Student: How does a binder grip a site where exposed aromatic rings lie among acidic side chains and polar backbone? The target is a cyclophilin-like fold protein from Sedimentibacter sp., and the binder is a nanobody, each numbered sequentially along its chain.

Target: MQTVNIQAGDKNFTVVMYDNGSAHTIAQEMPFTLNMDDFASQEKVTKLSFDLPSTSTVVPAAINAGYIYLWSGNNLVLFYTTFSNSYSYVPIGYITDVFGLTDALGSDSVEVTFSIK

Starting nanobody: QVQLVESGGGSVQAGGSLRLSCAASGSSISDYALAWFRQAPGKGREGVAVISNGTYYADAVKGRFTISQDNAKNTLYLQMNSLKPEDTAMYYCAAAKYIIAAMFYGGVLPDGYWGQGTQVTVSS

Predicted starting complex, target first:
């Protein structure tokens, strides 16, 4: 299993990456920085600039804060709220300790740097 | 179950303002994420604004439109200022247990409740 780092502001978070084609491709592109937009104080979203392989989706019973998914090809989402779910996503990874995540991400767009640990 | 009825649409000249209302019955709007969607002739339905844990606006309307709700009146609003001809569309009020970015940009709400729509026409 592979772990990576994400940095927002001066805070760092450890991410455990899932073992699938899209998660592997995203890790191979690291390091990179994304400017992620805020959606309704619940998730940060951005479209990746690189192609991803077809990867099986799941319908998680709940979205948990710190979870990272793809939808509609290469749209990356980082959730920082917890709620029930019925949407189908490609699983990418999850933050192991979400303490301080909401404050680090803030209420507006945020630059998030992904790198291999 | 919630029923939604839009009103306040109409014709207006470019630069004008309209306020759309969405009266809800059957359930309290405080139990839902709420949104406005629009659909122009021959185009797909697109998200305009959402109010849930926070607010979000489509880029095309940011700074010009304001979504708000009045829980005591069980009503959702869309204040539309500085209207442009490209804002011409049928506007729909919508409610769901949650609204995520994928649903907003995709113009669909699984298990969502929708109003009948109200027409907004902006002439140049």
């Amino acid at each position: 299993m592979q772990t990576v780092n994400i940095q927002a502001g001066d805070k760092n978070f450890t991410v455990v990456m899932y073992d699938n084609g899209s998660a592997h491709t995203i890790a191979q592109e690291m390091p990179f920085t994304l400017n992620m937009d805020d959606f309704a104080s619940q998730e940060k979203v951005t479209k990746l600039s690189f192609d991803l392989p077809s990867t099986s989706t799941v319908v998680p019973a709940a979205i948990n804060a710190g979870y990272i998914y793809l939808w509609s090809g290469n749209n990356l989402v980082l959730f920082y709220t917890t709620f029930s779910n019925s949407y189908s996503y490609v699983p990418i990874g999850y933050i192991t300790d979400v303490f301080g995540l909401t404050d680090a991400l803030g209420s507006d767009s945020v630059e998030v740097t992904f790198s291999i640990k | 179950q919630v029923q939604l009825v839009e009103s306040g649409g109409g014709s207006v000249q470019a630069g004008g303002s309209l306020r759309l209302s969405c009266a809800a019955s059957g359930s309290s709007i405080s139990d839902y994420a709420l949104a406005w969607f629009r659909q122009a002739p021959g185009k797909g339905r697109e998200g305009v604004a959402v109010i849930s844990n926070g607010t979000y606006y489509a880029d095309a309307v940011k700074g010009r439109f304001t979504i708000s709700q009045d829980n005591a009146k069980n009503t959702l609003y869309l204040q539309m200022n500085s209207l442009k001809p490209e804002d011409t569309a049928m506007y729909y009020c919508a409610a769901a247990k949650y609204i995520i970015a994928a649903m907003f940009y995709g113009g669909v709400l699984p298990d969502g409740y929708w109003g009948q729509g109200t027409q907004v026409t902006v002439s140049s």

Tutor: Rings need nonpolar cover, while buried polar groups need hydrogen-bond partners. The nanobody's CDR2 loop meets target residues Asp38 to Ser41, and CDR3 reaches Gln42, Glu43 and the rings of Phe39, Trp71, Phe83, Tyr87 and Tyr89. All structures and binding effects here are computed, not measured.

Student: Suppose Tyr56Ser goes into the binder's CDR2. What happens to binding?

Tutor: It likely improves, and this mutant becomes the template. Tyrosine lies against target Asp38, Phe39 and Ala40. Serine keeps the Phe39 contact and hydrogen-bonds to the Ala40 backbone. Binder Ser52 also gains a bond to target Gln42, so the smaller residue may let the loop settle closer.

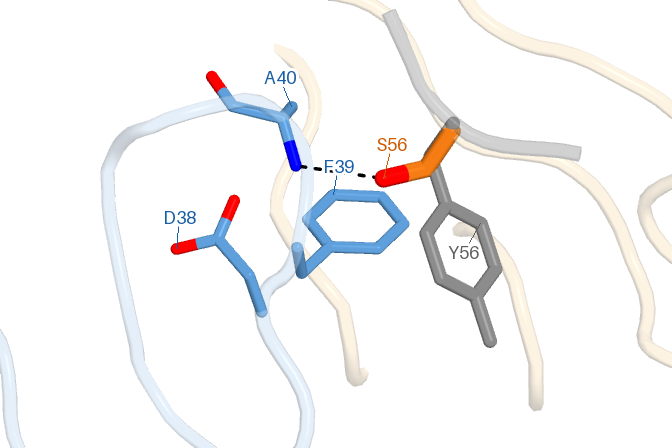
Tyr56Ser beside target Asp38, Phe39 and Ala40, with the old side chain gray, the new one orange and target residues blue. In every panel, a dashed line is a polar contact in that particular model; some don't hold up in repeat predictions, and the text doesn't count them.

Student: Is Ser56Tyr/Met103Ala worth pursuing?

Tutor: No, it is predicted to bind worse. Restoring tyrosine forfeits the bond to target Ala40, while Ala103 in CDR3 still touches target Tyr87. The reversal could explain the decline, leaving alanine's effect uncertain.

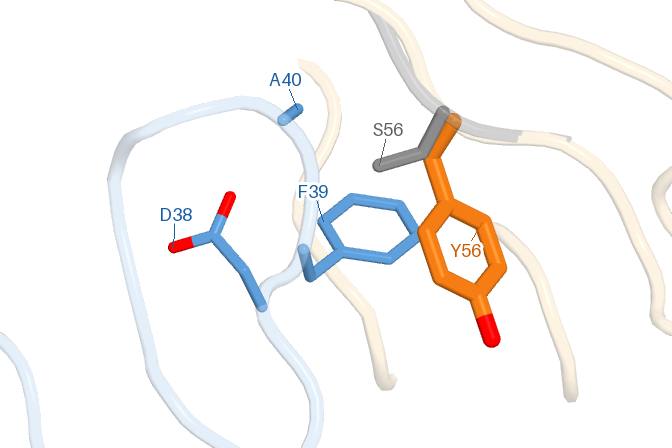
Ser56Tyr beside target Asp38, Phe39 and Ala40.

Student: I only have budget for improvements. Does Ser52Asn/Ile100Val qualify?

Tutor: It doesn't; predicted binding is flat. Asparagine preserves the bond to target Gln42. In CDR3, valine keeps target Phe83 but trades Tyr87 and Tyr89 for Phe79, and binder Asn53 loses its bond to target Ser41. Gains and losses may cancel.

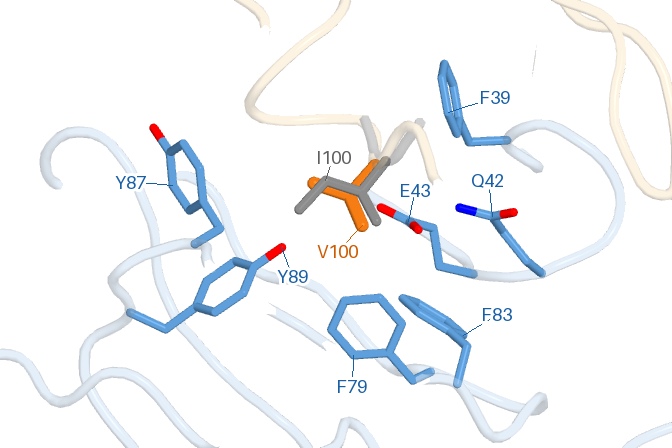
Ile100Val among target Phe79, Phe83, Tyr87 and Tyr89.

Student: Should Ala102Gly keep, gain or lose binding?

Tutor: It likely loses binding. This CDR3 methyl group rests against target Trp71 and Tyr87. Glycine's backbone hydrogen bond to Tyr87 apparently cannot replace that nonpolar contact.

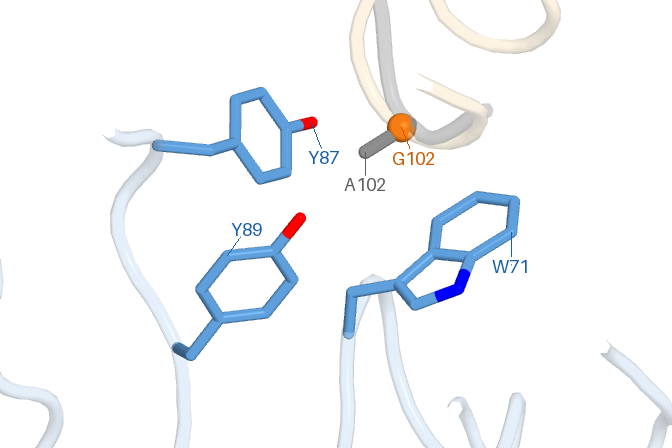
Ala102Gly near target Trp71, Tyr87 and Tyr89.

Student: What would happen with Ala101Arg next door?

Tutor: Binding would probably weaken greatly. Alanine fits against target Phe39 and Glu43. Arginine keeps the backbone bond to Glu43 but forms no salt bridge, reaching instead to Val45 and Trp71, while binder Tyr105 loses Trp71. A long, charged side chain seems to crowd this largely nonpolar spot.

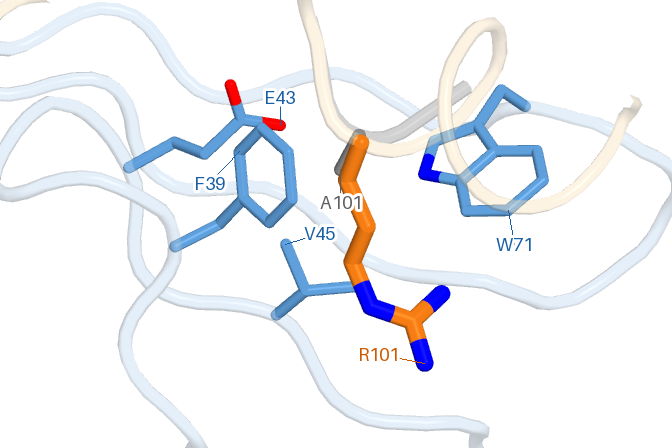
Ala101Arg among target Phe39, Glu43, Val45 and Trp71.

Student: Does Tyr98Trp/Ala102Glu deserve a follow-up?

Tutor: No, its predicted binding is worse. In CDR3, tryptophan retains target Phe83 and Ser84 but loses tyrosine's contact with Asn85 and hydrogen bonding to Ser86. Glutamate bonds to target Tyr89 yet brings negative charge close to Glu43. Repulsion is plausible, though either change could be responsible.

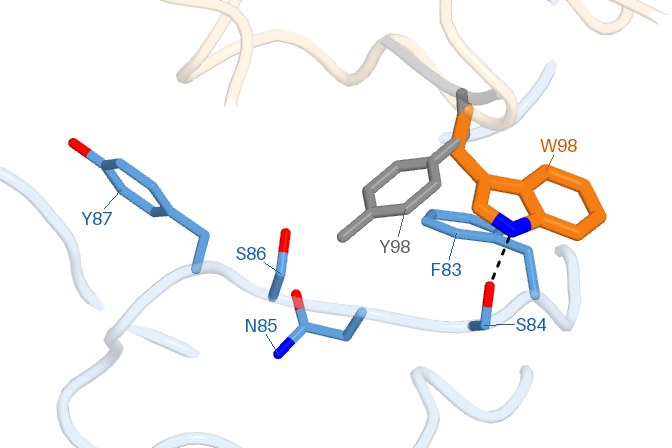
Tyr98Trp beside the target loop from Phe83 to Tyr87.

Student: Does Gly54Leu, in CDR2, earn a place in my budget?

Tutor: It doesn't; predicted binding falls sharply. Glycine makes a backbone-to-backbone hydrogen bond with target Ala40. Leucine loses it and ends up against Gly73, suggesting that the binder shifts to accommodate it.

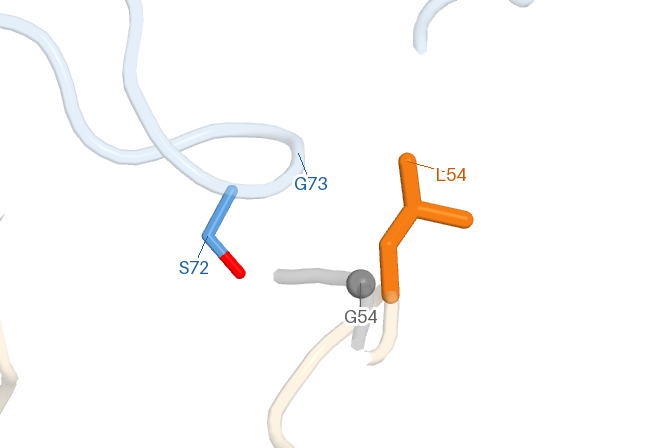
Gly54Leu near target Ser72 and Gly73, with the old binder overlaid on the new pose.

Student: Is Gly54Val expected to keep, gain or lose binding?

Tutor: It is likely to lose a great deal. Valine touches target Ala40 and Ser41, but the backbone bond disappears, as do the bonds from binder Ser52 to target Gln42 and binder Asn53 to target Ser41. Its branched side chain may pry the loop away.

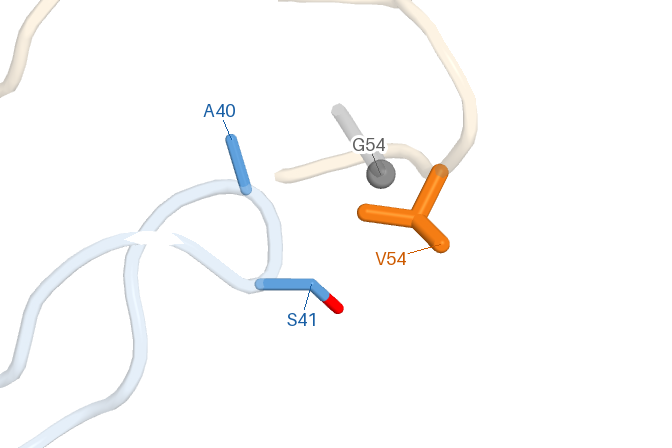
Gly54Val beside target Ala40 and Ser41.

Student: Suppose it is Gly54Trp instead?

Tutor: Binding would probably be far weaker. The ring meets target Ala40 and Ser41 at the cost of the same hydrogen bonds. Nonpolar bulk seems a poor trade for polar pairing here.

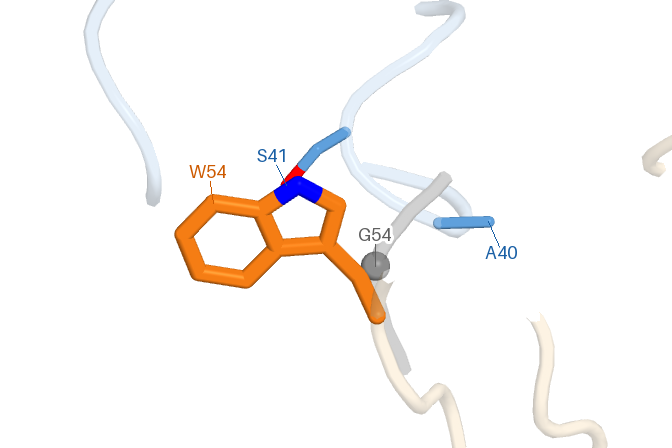
Gly54Trp beside target Ala40 and Ser41.

Student: Is Tyr98Leu worth taking further?

Tutor: Yes, it is predicted to bind better and becomes the template. Leucine keeps target Phe83 and Asn85 while giving up Ser84 and the hydrogen bonding to Ser86. The contacts don't explain the gain, though exposed hydrogen bonds often add little because water competes for them.

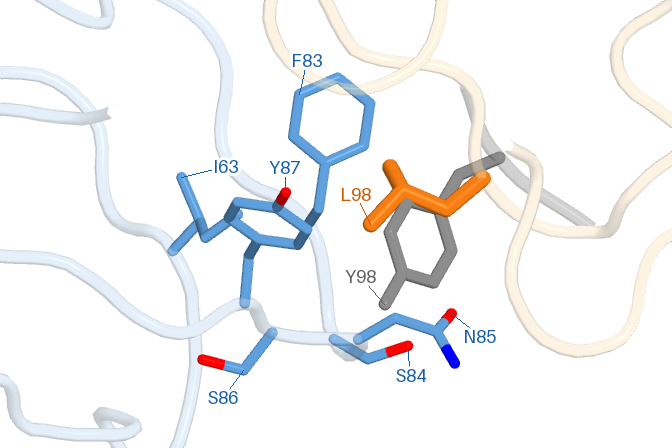
Tyr98Leu beside target Phe83, Ser84, Asn85 and Ser86.

Student: Does Leu98Gly/Ile100Thr qualify as an improvement?

Tutor: It does; predicted binding rises, making this the template. Glycine only grazes target Phe83 and Ser84. Where isoleucine touches Tyr87 and Tyr89, threonine meets Phe79, Phe83 and Tyr89 and hydrogen-bonds to Tyr89. Binder Ala102 gains target Tyr89, and binder Met103 and Pro110 gain Ser86. Threonine's methyl and hydroxyl plausibly suit these rings, but the credit belongs to the pair.

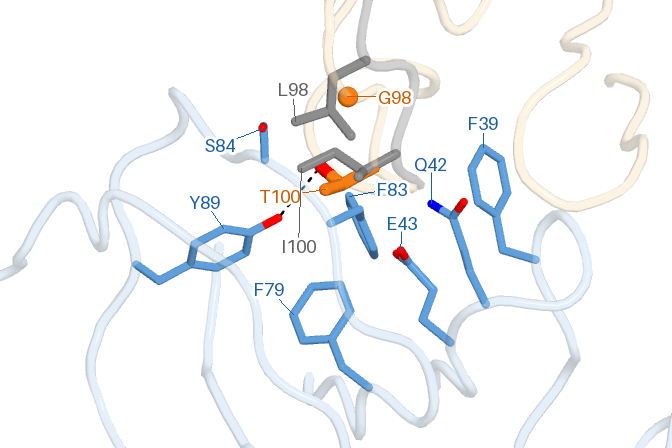
Leu98Gly/Ile100Thr near target Phe79, Phe83, Ser84 and Tyr89.

Student: Which way is Thr55Val/Phe104Gly expected to go?

Tutor: It likely loses binding. Position 55 in CDR2 hardly reaches target Ala40 with either residue. Glycine removes the CDR3 ring that lies on target Phe39, and binder Tyr105 leaves Phe39 too. Lost aromatic packing is the likelier cause, though it isn't isolated.

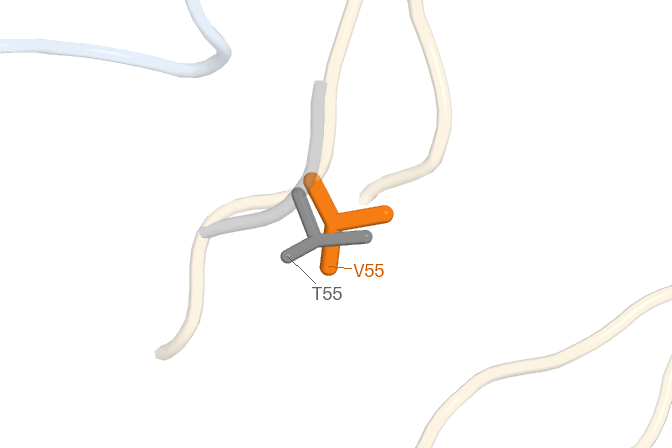
Thr55Val, with no target residue near enough to be drawn.

Student: Suppose we introduce Gly54Asp. What happens?

Tutor: Probably little change. Aspartate preserves glycine's backbone bond to target Ala40, touches Ala40 and Ser41, and hydrogen-bonds to Ser41. So a side chain can fit here, apparently if it is small, polar and leaves the backbone pairing intact.

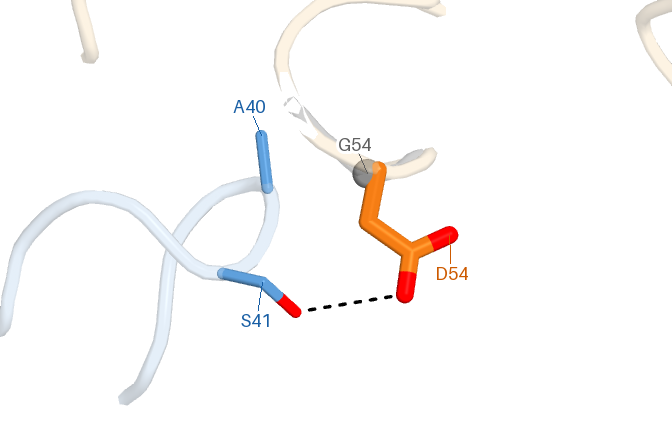
Gly54Asp beside target Ala40 and Ser41.

Student: Is Gly98Ala worth pursuing?

Tutor: Not for binding, which is predicted to stay level. The methyl group adds packing against target Phe83, while binder Met103 and Asp111 lose target Ser86, perhaps offsetting it.

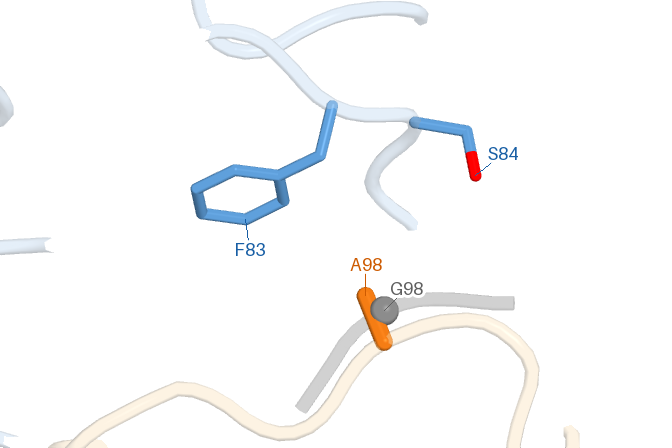
Gly98Ala beside target Phe83 and Ser84.

Student: Would Gly54Ser/Thr55Tyr make my budget?

Tutor: No; computed binding is about the same. Serine rests against target Ala40 and keeps the backbone bond, consistent with tolerance for small polar residues. Tyr55, like threonine, merely brushes Ala40.

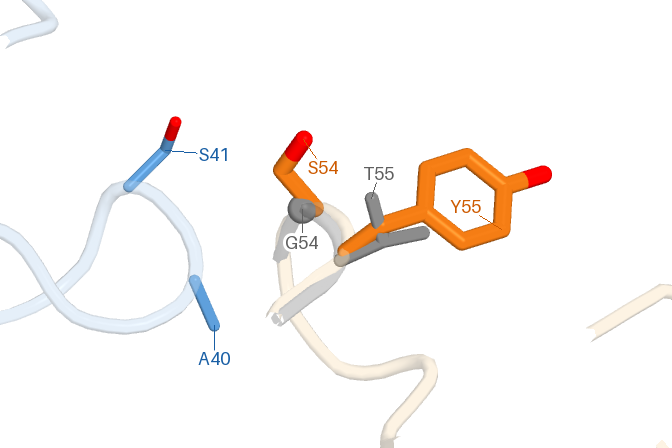
Gly54Ser/Thr55Tyr near target Ala40 and Ser41.

Student: Should Met103Leu/Pro110Leu, both in CDR3, keep, gain or lose binding?

Tutor: It likely loses binding. Leu103 keeps target Tyr87 but drops Ser86, Leu110 adds Tyr87 to proline's Ser86 contact, and binder Asp111 loses Ser86. Branching at 103 or losing proline's rigidity might disturb the loop; the pair doesn't tell us which.

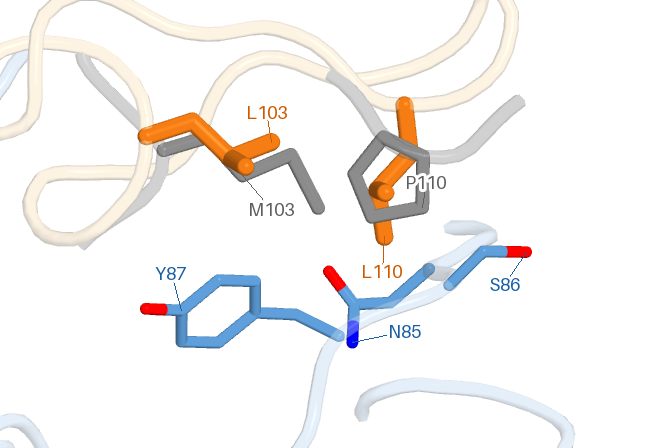
Met103Leu/Pro110Leu near target Asn85, Ser86 and Tyr87.

Student: And what would Gly54Ile/Ser56Lys do?

Tutor: Binding would probably weaken severely. Lysine keeps target Phe39 and bonds to the Asp38 backbone instead of Ala40. Isoleucine touches Ala40 and Ser41 without glycine's backbone bond, and binder Ser52 and Asn53 lose their hydrogen bonds. This resembles Gly54Val, although lysine may contribute.

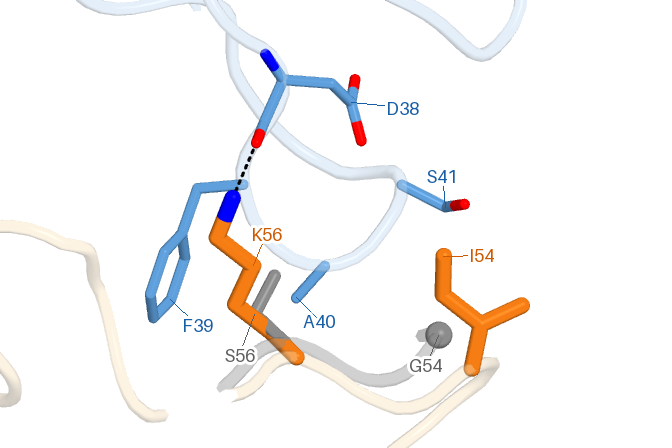
Gly54Ile/Ser56Lys beside target Asp38, Phe39, Ala40 and Ser41.

Student: Which design comes out best overall?

Tutor: The template carrying Tyr56Ser/Tyr98Gly/Ile100Thr. It is predicted to bind far better than the starting nanobody, with a confidently modelled interface.

Final nanobody: QVQLVESGGGSVQAGGSLRLSCAASGSSISDYALAWFRQAPGKGREGVAVISNGTSYADAVKGRFTISQDNAKNTLYLQMNSLKPEDTAMYYCAAAKGITAAMFYGGVLPDGYWGQGTQVTVSS

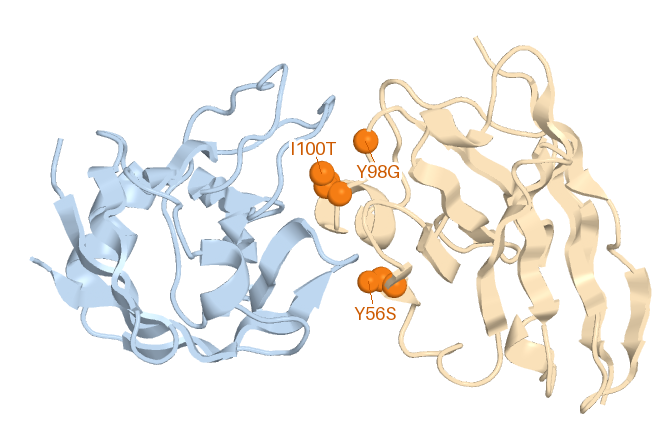
The whole final complex, with the target pale blue, the binder pale orange and side chains that differ from the start as orange spheres.

Student: So what does this target want from a binder?

Tutor: The predictions favor a CDR2 that hydrogen-bonds closely along target Ala40 to Gln42, through binder positions 52, 53, 54 and 56. Serine suits 56, and 54 takes glycine or a small polar residue. Position 55 contributes little contact.

In CDR3, the backbone at 99 and 101 pairs with target Gln42 and Glu43. The predictions favor alanine at 101 and 102 against the target's rings, and threonine at 100 together with a small residue at 98. They also support keeping Phe104 and Tyr105 over target Phe39, and Met103 and Pro110 by Ser86, though that evidence comes from paired changes and contacts.

They argue against bulky nonpolar residues at 54, arginine at 101, glycine at 102 and, less certainly, negative charge near target Glu43.